Target, the carboxymuconolactone decarboxylase-like domain-containing protein from Streptomyces: MAQDKQNDGPRQQFGDLAPALAGYSEDVLFGQVWENPDLSPRERSLVTVASLITGGSTEQLAFHLGRARENGVSDKELIETITHLAFYAGWPKAMSALTVARTVLTGS

Starting nanobody, numbered straight along the chain: EVQLVESGGGLVQAGESLRLSCAASGSLSKYNSLGWYRQPPGKQREGVAAIASTGTTYYAESVKGRFAISKANAKNTVYLQMNSLRPEDTAVYYCKVREGYPEYWGQGTQVTVSS

This is the structural model for those sequences.
Amino acid sequence: MAQDKQNDGPRQQFGDLAPALAGYSEDVLFGQVWENPDLSPRERSLVTVASLITGGSTEQLAFHLGRARENGVSDKELIETITHLAFYAGWPKAMSALTVARTVLTGS
Amino acid sequence: EVQLVESGGGLVQAGESLRLSCAASGSLSKYNSLGWYRQPPGKQREGVAAIASTGTTYYAESVKGRFAISKANAKNTVYLQMNSLRPEDTAVYYCKVREGYPEYWGQGTQVTVSS
């Protein structure tokens, strides 16, 4: 089973330890940044996934691959994103992302 | 469990106004974001307007100056005032709220603007 519940919000996940970060995550990141229509949720998901792949943040990548699917990014598009980033973020980063994607996209 | 019911849609002529309402089953104060989305025929759903818990509002460029989002906490209702309607505003309009992280959607109300 996953060690973090991806459906729990930041306050539930770490609000006892980091209440300010949890508050900013819920109220500013998700409540304001993600709600501004200057970029669509789909576009924001692609940008977020690309950033996480490039930075190697695989724990957060699983959550954001799922969110990207909810925002209308197809599984084929997510695999193509990983493929594309092999040439810009490096092969090892793409391989780490592919391992996460296999679990998220097939295991659900 | 959150229930959202949109109303106020219909058929109007270009240039006319409509006001959409979204009645929530509970207090609006528990939501850190309230918003309206729309899905035009044959297109992807797109954001129209949002209001953060701070009162900050966001609008799609295509509706700025014509649409206004508001809320009435006493009535647990979110509104979308739509002025100077155009045929391209034709869509199913959805209300959405965010309670911390999870989000909840209404069933949608049809708006059709004829030329």

No laboratory test stands behind what follows: the structures and the effects on binding are all computed by a model.

The first design carries p.Ser53Arg and p.Thr56Val, both in CDR2, and is predicted to boost binding. In the starting nanobody neither side chain has a lasting contact with the target. Arg53 now forms a salt bridge with the target's Asp27, though it also sits near the target's Arg11, a like charge. Val56 packs against the target's Gln32. The new charge pairing probably helps, but the two substitutions are not separated. Both enter the working design.

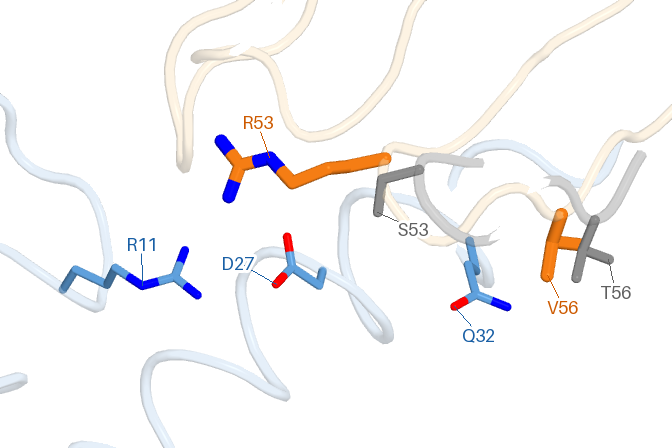
Close-up of p.Ser53Arg and p.Thr56Val, with the old side chains gray, the new ones orange and the target's Arg11, Asp27 and Gln32 blue. The close-ups each come from a single predicted structure, whose polar contacts are dashed; the discussion ignores those that don't recur across predictions.

Next come p.Arg98Asn and p.Pro102Asp, two CDR3 substitutions; with them the modelled interaction gets stronger. That is surprising from the contacts. Arg98 had a salt bridge with the target's Glu35 and packed on its Phe30, whereas Asn98 only grazes Phe30. Asp102 lies lightly against the target's Asp8 and Arg67. Its negative charge near Arg67 may help, but the contacts do not really account for the gain. Both substitutions join the working design.

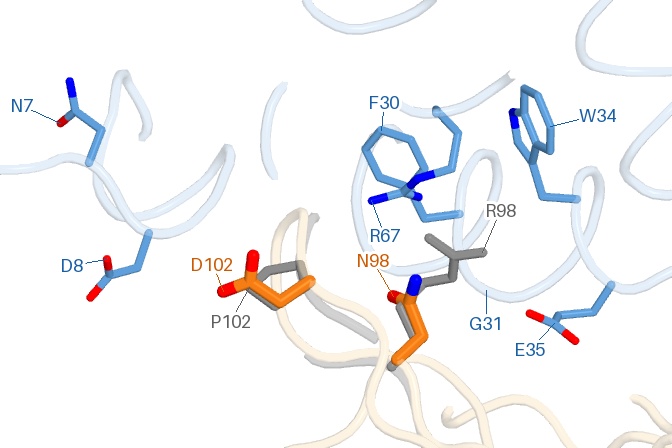
Close-up of p.Arg98Asn and p.Pro102Asp near the target's Asn7, Asp8, Phe30, Gly31, Trp34, Glu35 and Arg67.

A design with p.Tyr58Leu in CDR2 and p.Tyr101Trp in CDR3 is predicted to bind about as well as the working design, which stays as it is. Leu58 keeps the packing on the target's Gln32, Glu35 and Asn36 but loses Pro37. Trp101 still packs on Gly9, Pro10, Phe30 and Phe63 of the target, while Tyr101's hydrogen bond to the target's Gln13 disappears. One greasy surface replaces another, and the gains and losses may simply cancel.

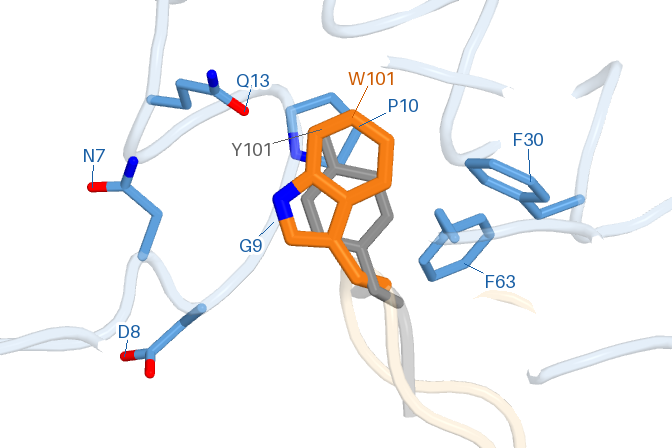
Close-up of p.Tyr101Trp beside the target's Asn7, Asp8, Gly9, Pro10, Gln13, Phe30 and Phe63.

The following design pairs p.Gly100Phe with p.Tyr101Trp, neighbors in CDR3, and the model again sees no real change in binding. The working design is kept. Gly100 has little to offer the target, while Phe100 packs on its Gly9, Pro10, Glu26 and Phe30. Trp101 swings to the target's Trp34, Phe63, His64 and Arg67, still touching Phe30. Against this new aromatic contact, Ser33 loses its hydrogen bond to the target's Glu35, which may offset the benefit.

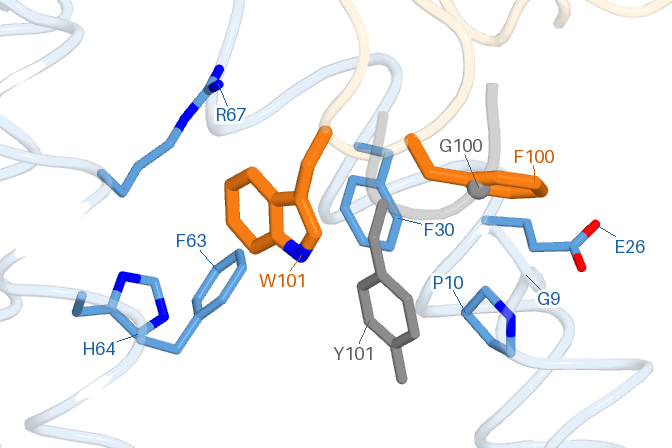
Close-up of p.Gly100Phe and p.Tyr101Trp with the target's Gly9, Pro10, Glu26, Phe30, Phe63, His64 and Arg67.

Four substitutions arrive together in p.Ser33Ala (CDR1), p.Ala50Lys and p.Arg53Gln (CDR2), and p.Gly100Pro (CDR3). This design is predicted to diminish binding, so none is kept. Ala33 retains its packing on the target's Gly31 and Glu35 but not the hydrogen bond to Glu35. Lys50 gains a salt bridge with Glu35, yet Lys96 loses its own, and Gln53 gives up Arg53's salt bridges with Glu26 and Asp27. Pro100 does pack on Gly9, Pro10 and Glu26. A likely reason for the drop is that charge pairing is shuffled at Glu35 and lost at position 53.

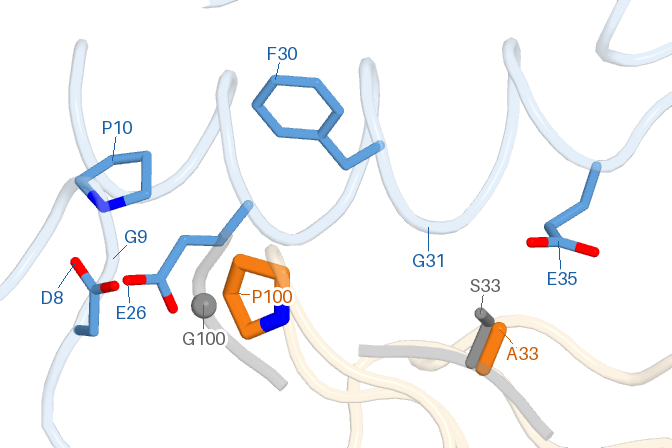
Close-up of p.Ser33Ala and p.Gly100Pro near the target's Asp8, Gly9, Pro10, Glu26, Phe30, Gly31 and Glu35.

Then p.Ser33Arg in CDR1, p.Thr54Val in CDR2, and p.Lys96Glu and p.Glu99Tyr in CDR3 are combined. They are predicted to destabilize the complex severely, and the working design stands. The model finds no trustworthy placement, so there are no new contacts to read. Before the change, Ser33 and Lys96 both engage the target's Glu35, Thr54 hydrogen-bonds to its Gln32, and Glu99 has no lasting contact. Glu96 would set a negative charge against Glu35, which probably contributes.

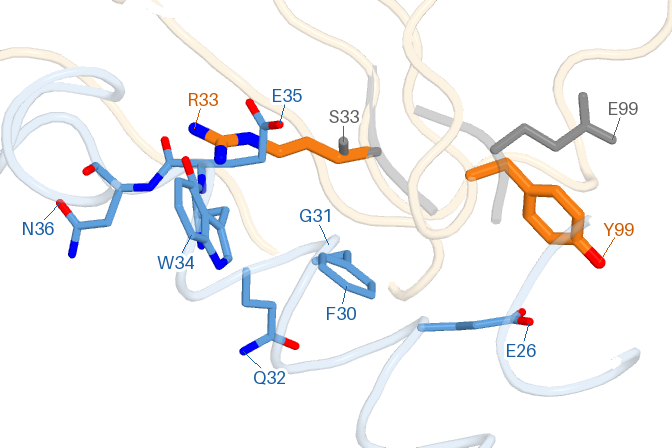
Close-up of p.Ser33Arg and p.Glu99Tyr, laid onto the earlier design's pose, with the target's Glu26, Phe30, Gly31, Gln32, Trp34, Glu35 and Asn36.

In CDR3, p.Asn98Arg is now joined by p.Gly100Phe and p.Tyr101Trp, and the modelled interaction gets stronger. Arg98 restores the starting residue, packing on the target's Phe30 and Glu35 and forming a salt bridge with Glu35. Phe100 and Trp101 settle much as they did when tried as a pair. Since that pair alone made no predicted difference, the gain points to Arg98, at least alongside these aromatics. Its positive charge suits Glu35. All three substitutions are carried forward.

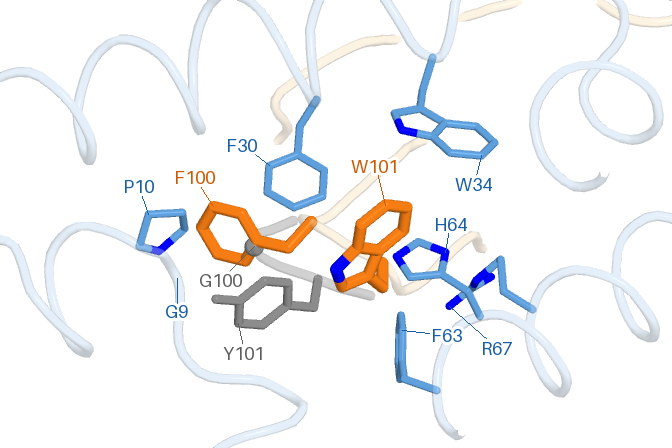
Close-up of p.Gly100Phe and p.Tyr101Trp among the target's Gly9, Pro10, Phe30, Trp34, Phe63, His64 and Arg67.

The next design holds p.Ser33Asn (CDR1), p.Tyr59Arg (CDR2) and p.Arg98Gly (CDR3), and a large loss of binding is predicted. The working design is unchanged. Ser33 had been packing on the target's Gly31 and Glu35, Tyr59 had only brushed its Pro37, and Arg98 had held Glu35 and Phe30. No reliable pose emerges for the variant. Gly98 has neither charge nor bulk to replace arginine, a plausible part of the failure.

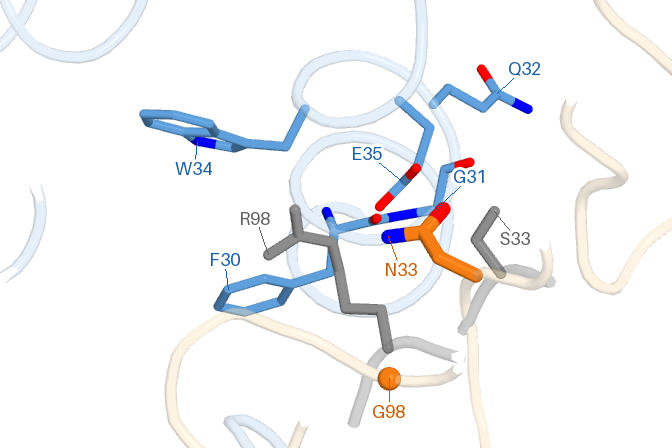
Close-up of p.Ser33Asn and p.Arg98Gly, laid onto the earlier design's pose, with the target's Phe30, Gly31, Gln32, Trp34 and Glu35.

With p.Tyr58Glu in CDR2 and p.Lys96Ile in CDR3, the complex is again predicted to be strongly destabilized, and neither substitution is kept. Tyr58 had packed on the target's Gln32, Asn36 and Pro37; Lys96 had formed a salt bridge with its Glu35. The model cannot place this variant dependably. Ile96 cannot pair with Glu35's charge, which may explain some of the loss, though the two changes are not separated.

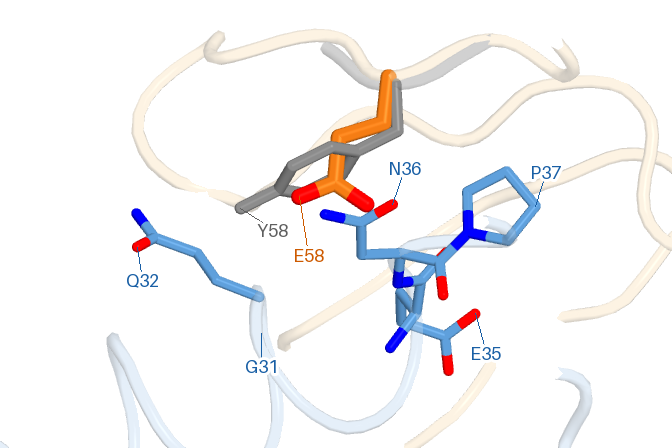
Close-up of p.Tyr58Glu, laid onto the earlier design's pose, near the target's Gly31, Gln32, Glu35, Asn36 and Pro37.

Another design brings p.Arg53Ser and p.Tyr58Leu in CDR2 together with p.Phe100Gly and p.Trp101Tyr in CDR3. The modelled interaction gets weaker, and the working design remains. Ser53 hydrogen-bonds to the target's Asp27 but loses the salt bridge with Glu26. Leu58 packs on Gln32, Glu35 and Asn36. Gly100 keeps only faint contact where Phe100 had packed, and Tyr101 regains the hydrogen bond to Gln13 while leaving Trp34 and His64. Lost charge and lost aromatic surface probably both count.

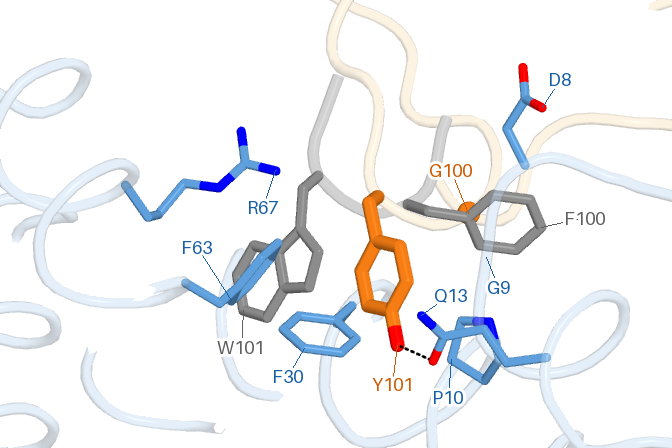
Close-up of p.Phe100Gly and p.Trp101Tyr with the target's Asp8, Gly9, Pro10, Gln13, Phe30, Phe63 and Arg67.

For p.Ala50Asn in CDR2 with p.Glu103Leu in CDR3, predicted binding is essentially level, so the working design is retained. Asn50 packs on the target's Glu35, which Ala50 had only skimmed. Glu103 had paired with the target's Arg67 while sitting close to the like-charged Glu35; Leu103 makes no lasting contact. Losing an attraction and a repulsion at once may leave little net effect.

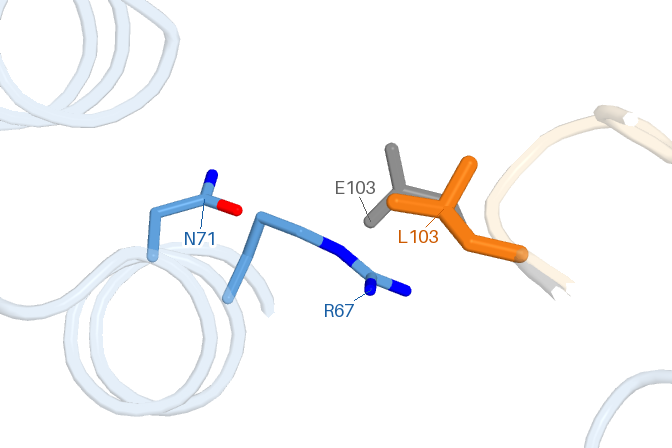
Close-up of p.Glu103Leu near the target's Arg67 and Asn71.

Three CDR2 substitutions, p.Ala50Gln, p.Ala52Met and p.Thr54Ala, accompany p.Phe100Ile in CDR3. This design is predicted to diminish binding drastically and is set aside. Ala52 had packed on the target's Gly31, Thr54 had packed on Asp27 and hydrogen-bonded to Gln32, and Phe100 had covered Gly9, Pro10, Glu26 and Phe30. No pose is dependable enough to show what replaces them. Ile100 lacks the aromatic ring that faced Phe30, one possible factor among four.

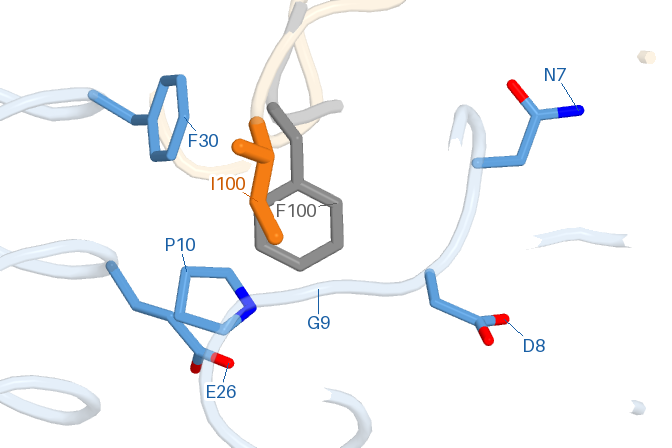
Close-up of p.Phe100Ile, laid onto the earlier design's pose, with the target's Asn7, Asp8, Gly9, Pro10, Glu26 and Phe30.

Now p.Ser33Ala in CDR1 meets p.Ala50Ser, p.Ala52Ser and p.Tyr58Leu in CDR2, and the set is predicted to stabilize the complex. Ala33 and Ser52 keep their predecessors' packing, Ser50 still just skims the target's Glu35, and Leu58 holds Gln32 and Asn36 but drops Pro37. Nearby, Ala60 picks up Pro37 while Thr54 loses its hydrogen bond to Gln32. These small shifts do not explain the improvement, and no single substitution can claim it. All four pass into the working design.

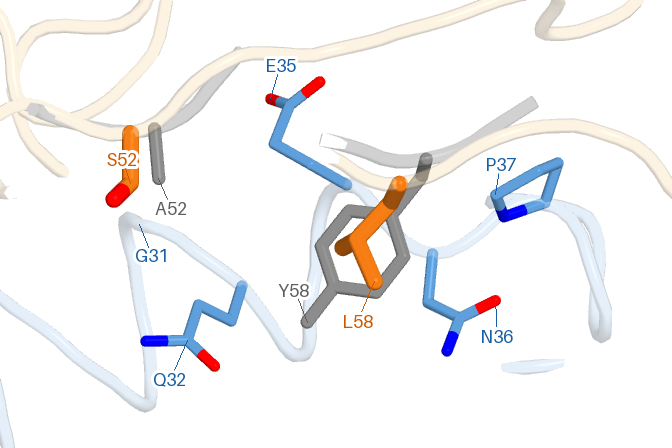
Close-up of p.Ala52Ser and p.Tyr58Leu beside the target's Gly31, Gln32, Glu35, Asn36 and Pro37.

A design with p.Ser52Arg in CDR2 and p.Phe100Tyr in CDR3 is predicted to bind far more weakly, so the working design holds. Ser52 had packed on the target's Gly31, and Phe100 on Gly9, Pro10, Glu26 and Phe30. The variant's placement is too uncertain to interpret. Arg52 is much larger than the serine it replaces, so crowding is a reasonable suspicion, but Tyr100's added hydroxyl could matter too.

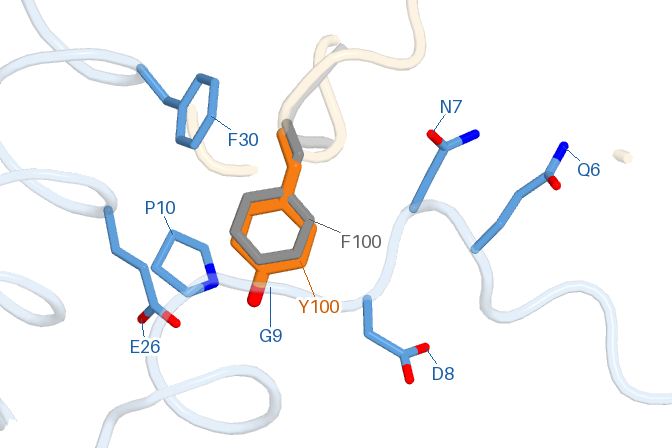
Close-up of p.Phe100Tyr near the target's Gln6, Asn7, Asp8, Gly9, Pro10, Glu26 and Phe30.

Both changes fall in CDR3 for p.Arg98Leu and p.Asp102Thr, and the modelled interaction gets much weaker. Neither is adopted. Leu98 still packs on the target's Phe30 and Glu35, but the salt bridge with Glu35 is gone. Thr102 gains a hydrogen bond to the target's Asn7, where Asp102 had no lasting contact. Leucine's lack of charge beside Glu35 is the likeliest reason, though the pair is untested apart.

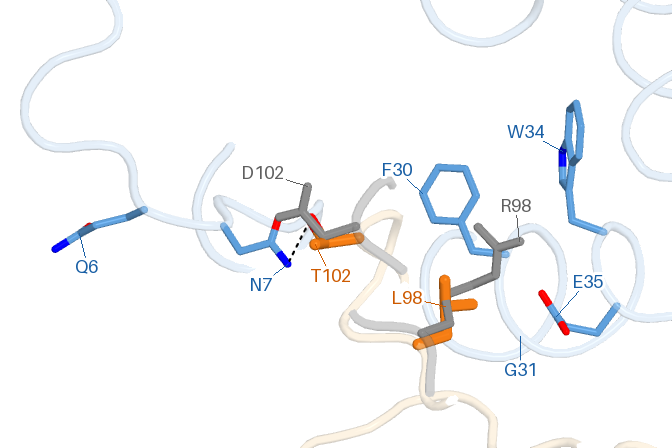
Close-up of p.Arg98Leu and p.Asp102Thr with the target's Gln6, Asn7, Phe30, Gly31, Trp34 and Glu35.

Finally, p.Ala33Gln (CDR1), p.Val56Ile and p.Tyr59Ile (CDR2) and p.Arg98Lys (CDR3) are tried together; the complex is predicted to be greatly destabilized, and the working design stays. Gln33 and Ile56 keep the earlier packing, and Ile59 loses a light touch on the target's Pro37. Lys98 preserves the salt bridge with Glu35 and hydrogen-bonds to Phe30's backbone, but no longer packs on Phe30 and sits near the like-charged Arg67. Charge alone may therefore not replace arginine here.

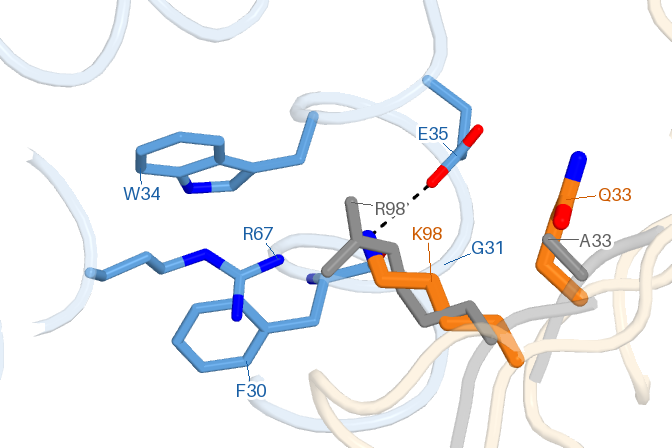
Close-up of p.Ala33Gln and p.Arg98Lys near the target's Phe30, Gly31, Trp34, Glu35 and Arg67.

The best design is thus the one that took in p.Ser33Ala, p.Ala50Ser, p.Ala52Ser and p.Tyr58Leu, on top of Arg53, Val56, Phe100, Trp101 and Asp102, with Arg98 as at the start. It is predicted to bind far better than the starting nanobody: EVQLVESGGGLVQAGESLRLSCAASGSLSKYNALGWYRQPPGKQREGVASISRTGVTLYAESVKGRFAISKANAKNTVYLQMNSLRPEDTAVYYCKVREFWDEYWGQGTQVTVSS

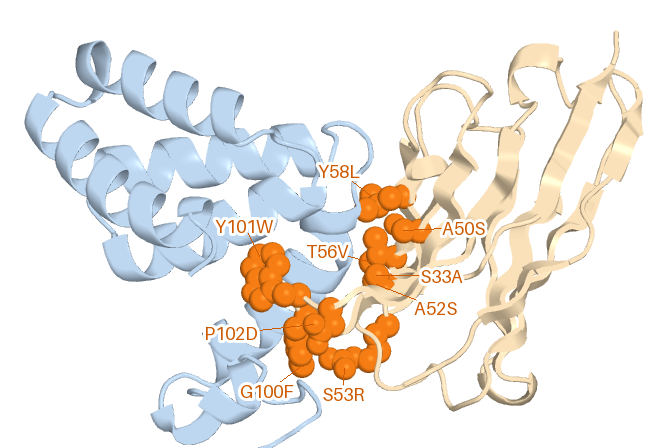
The whole complex of the best design, target pale blue and binder pale orange, with the side chains that differ from the start shown as orange spheres.

What the predictions favor for this target is positive charge around its Glu35. Lys96 and Arg98 both pair with it, and every design that replaces Lys96 fares far worse, always in company with other changes. Arg98 has the clearest support, beside Phe100 and Trp101; asparagine was acceptable earlier, before those aromatics arrived. Arg53 suits the acidic Glu26 and Asp27, and both designs that remove it are predicted to be weaker.

Around the target's Phe30, an aromatic pair at 100 and 101 works well with Arg98, though without it the pair adds nothing. In CDR2, Val56 and Leu58 offer greasy contact to Gln32; Leu58 appears in designs that gain, lose and stay level, so it is tolerated more than proven.

Small side chains seem best at 33 and 52, against Gly31: the larger ones tried there all appear in designs with large predicted losses. Negative charge at 58 or 96 is also best avoided. Most of these warnings come from combined substitutions, so they are leads to test one at a time.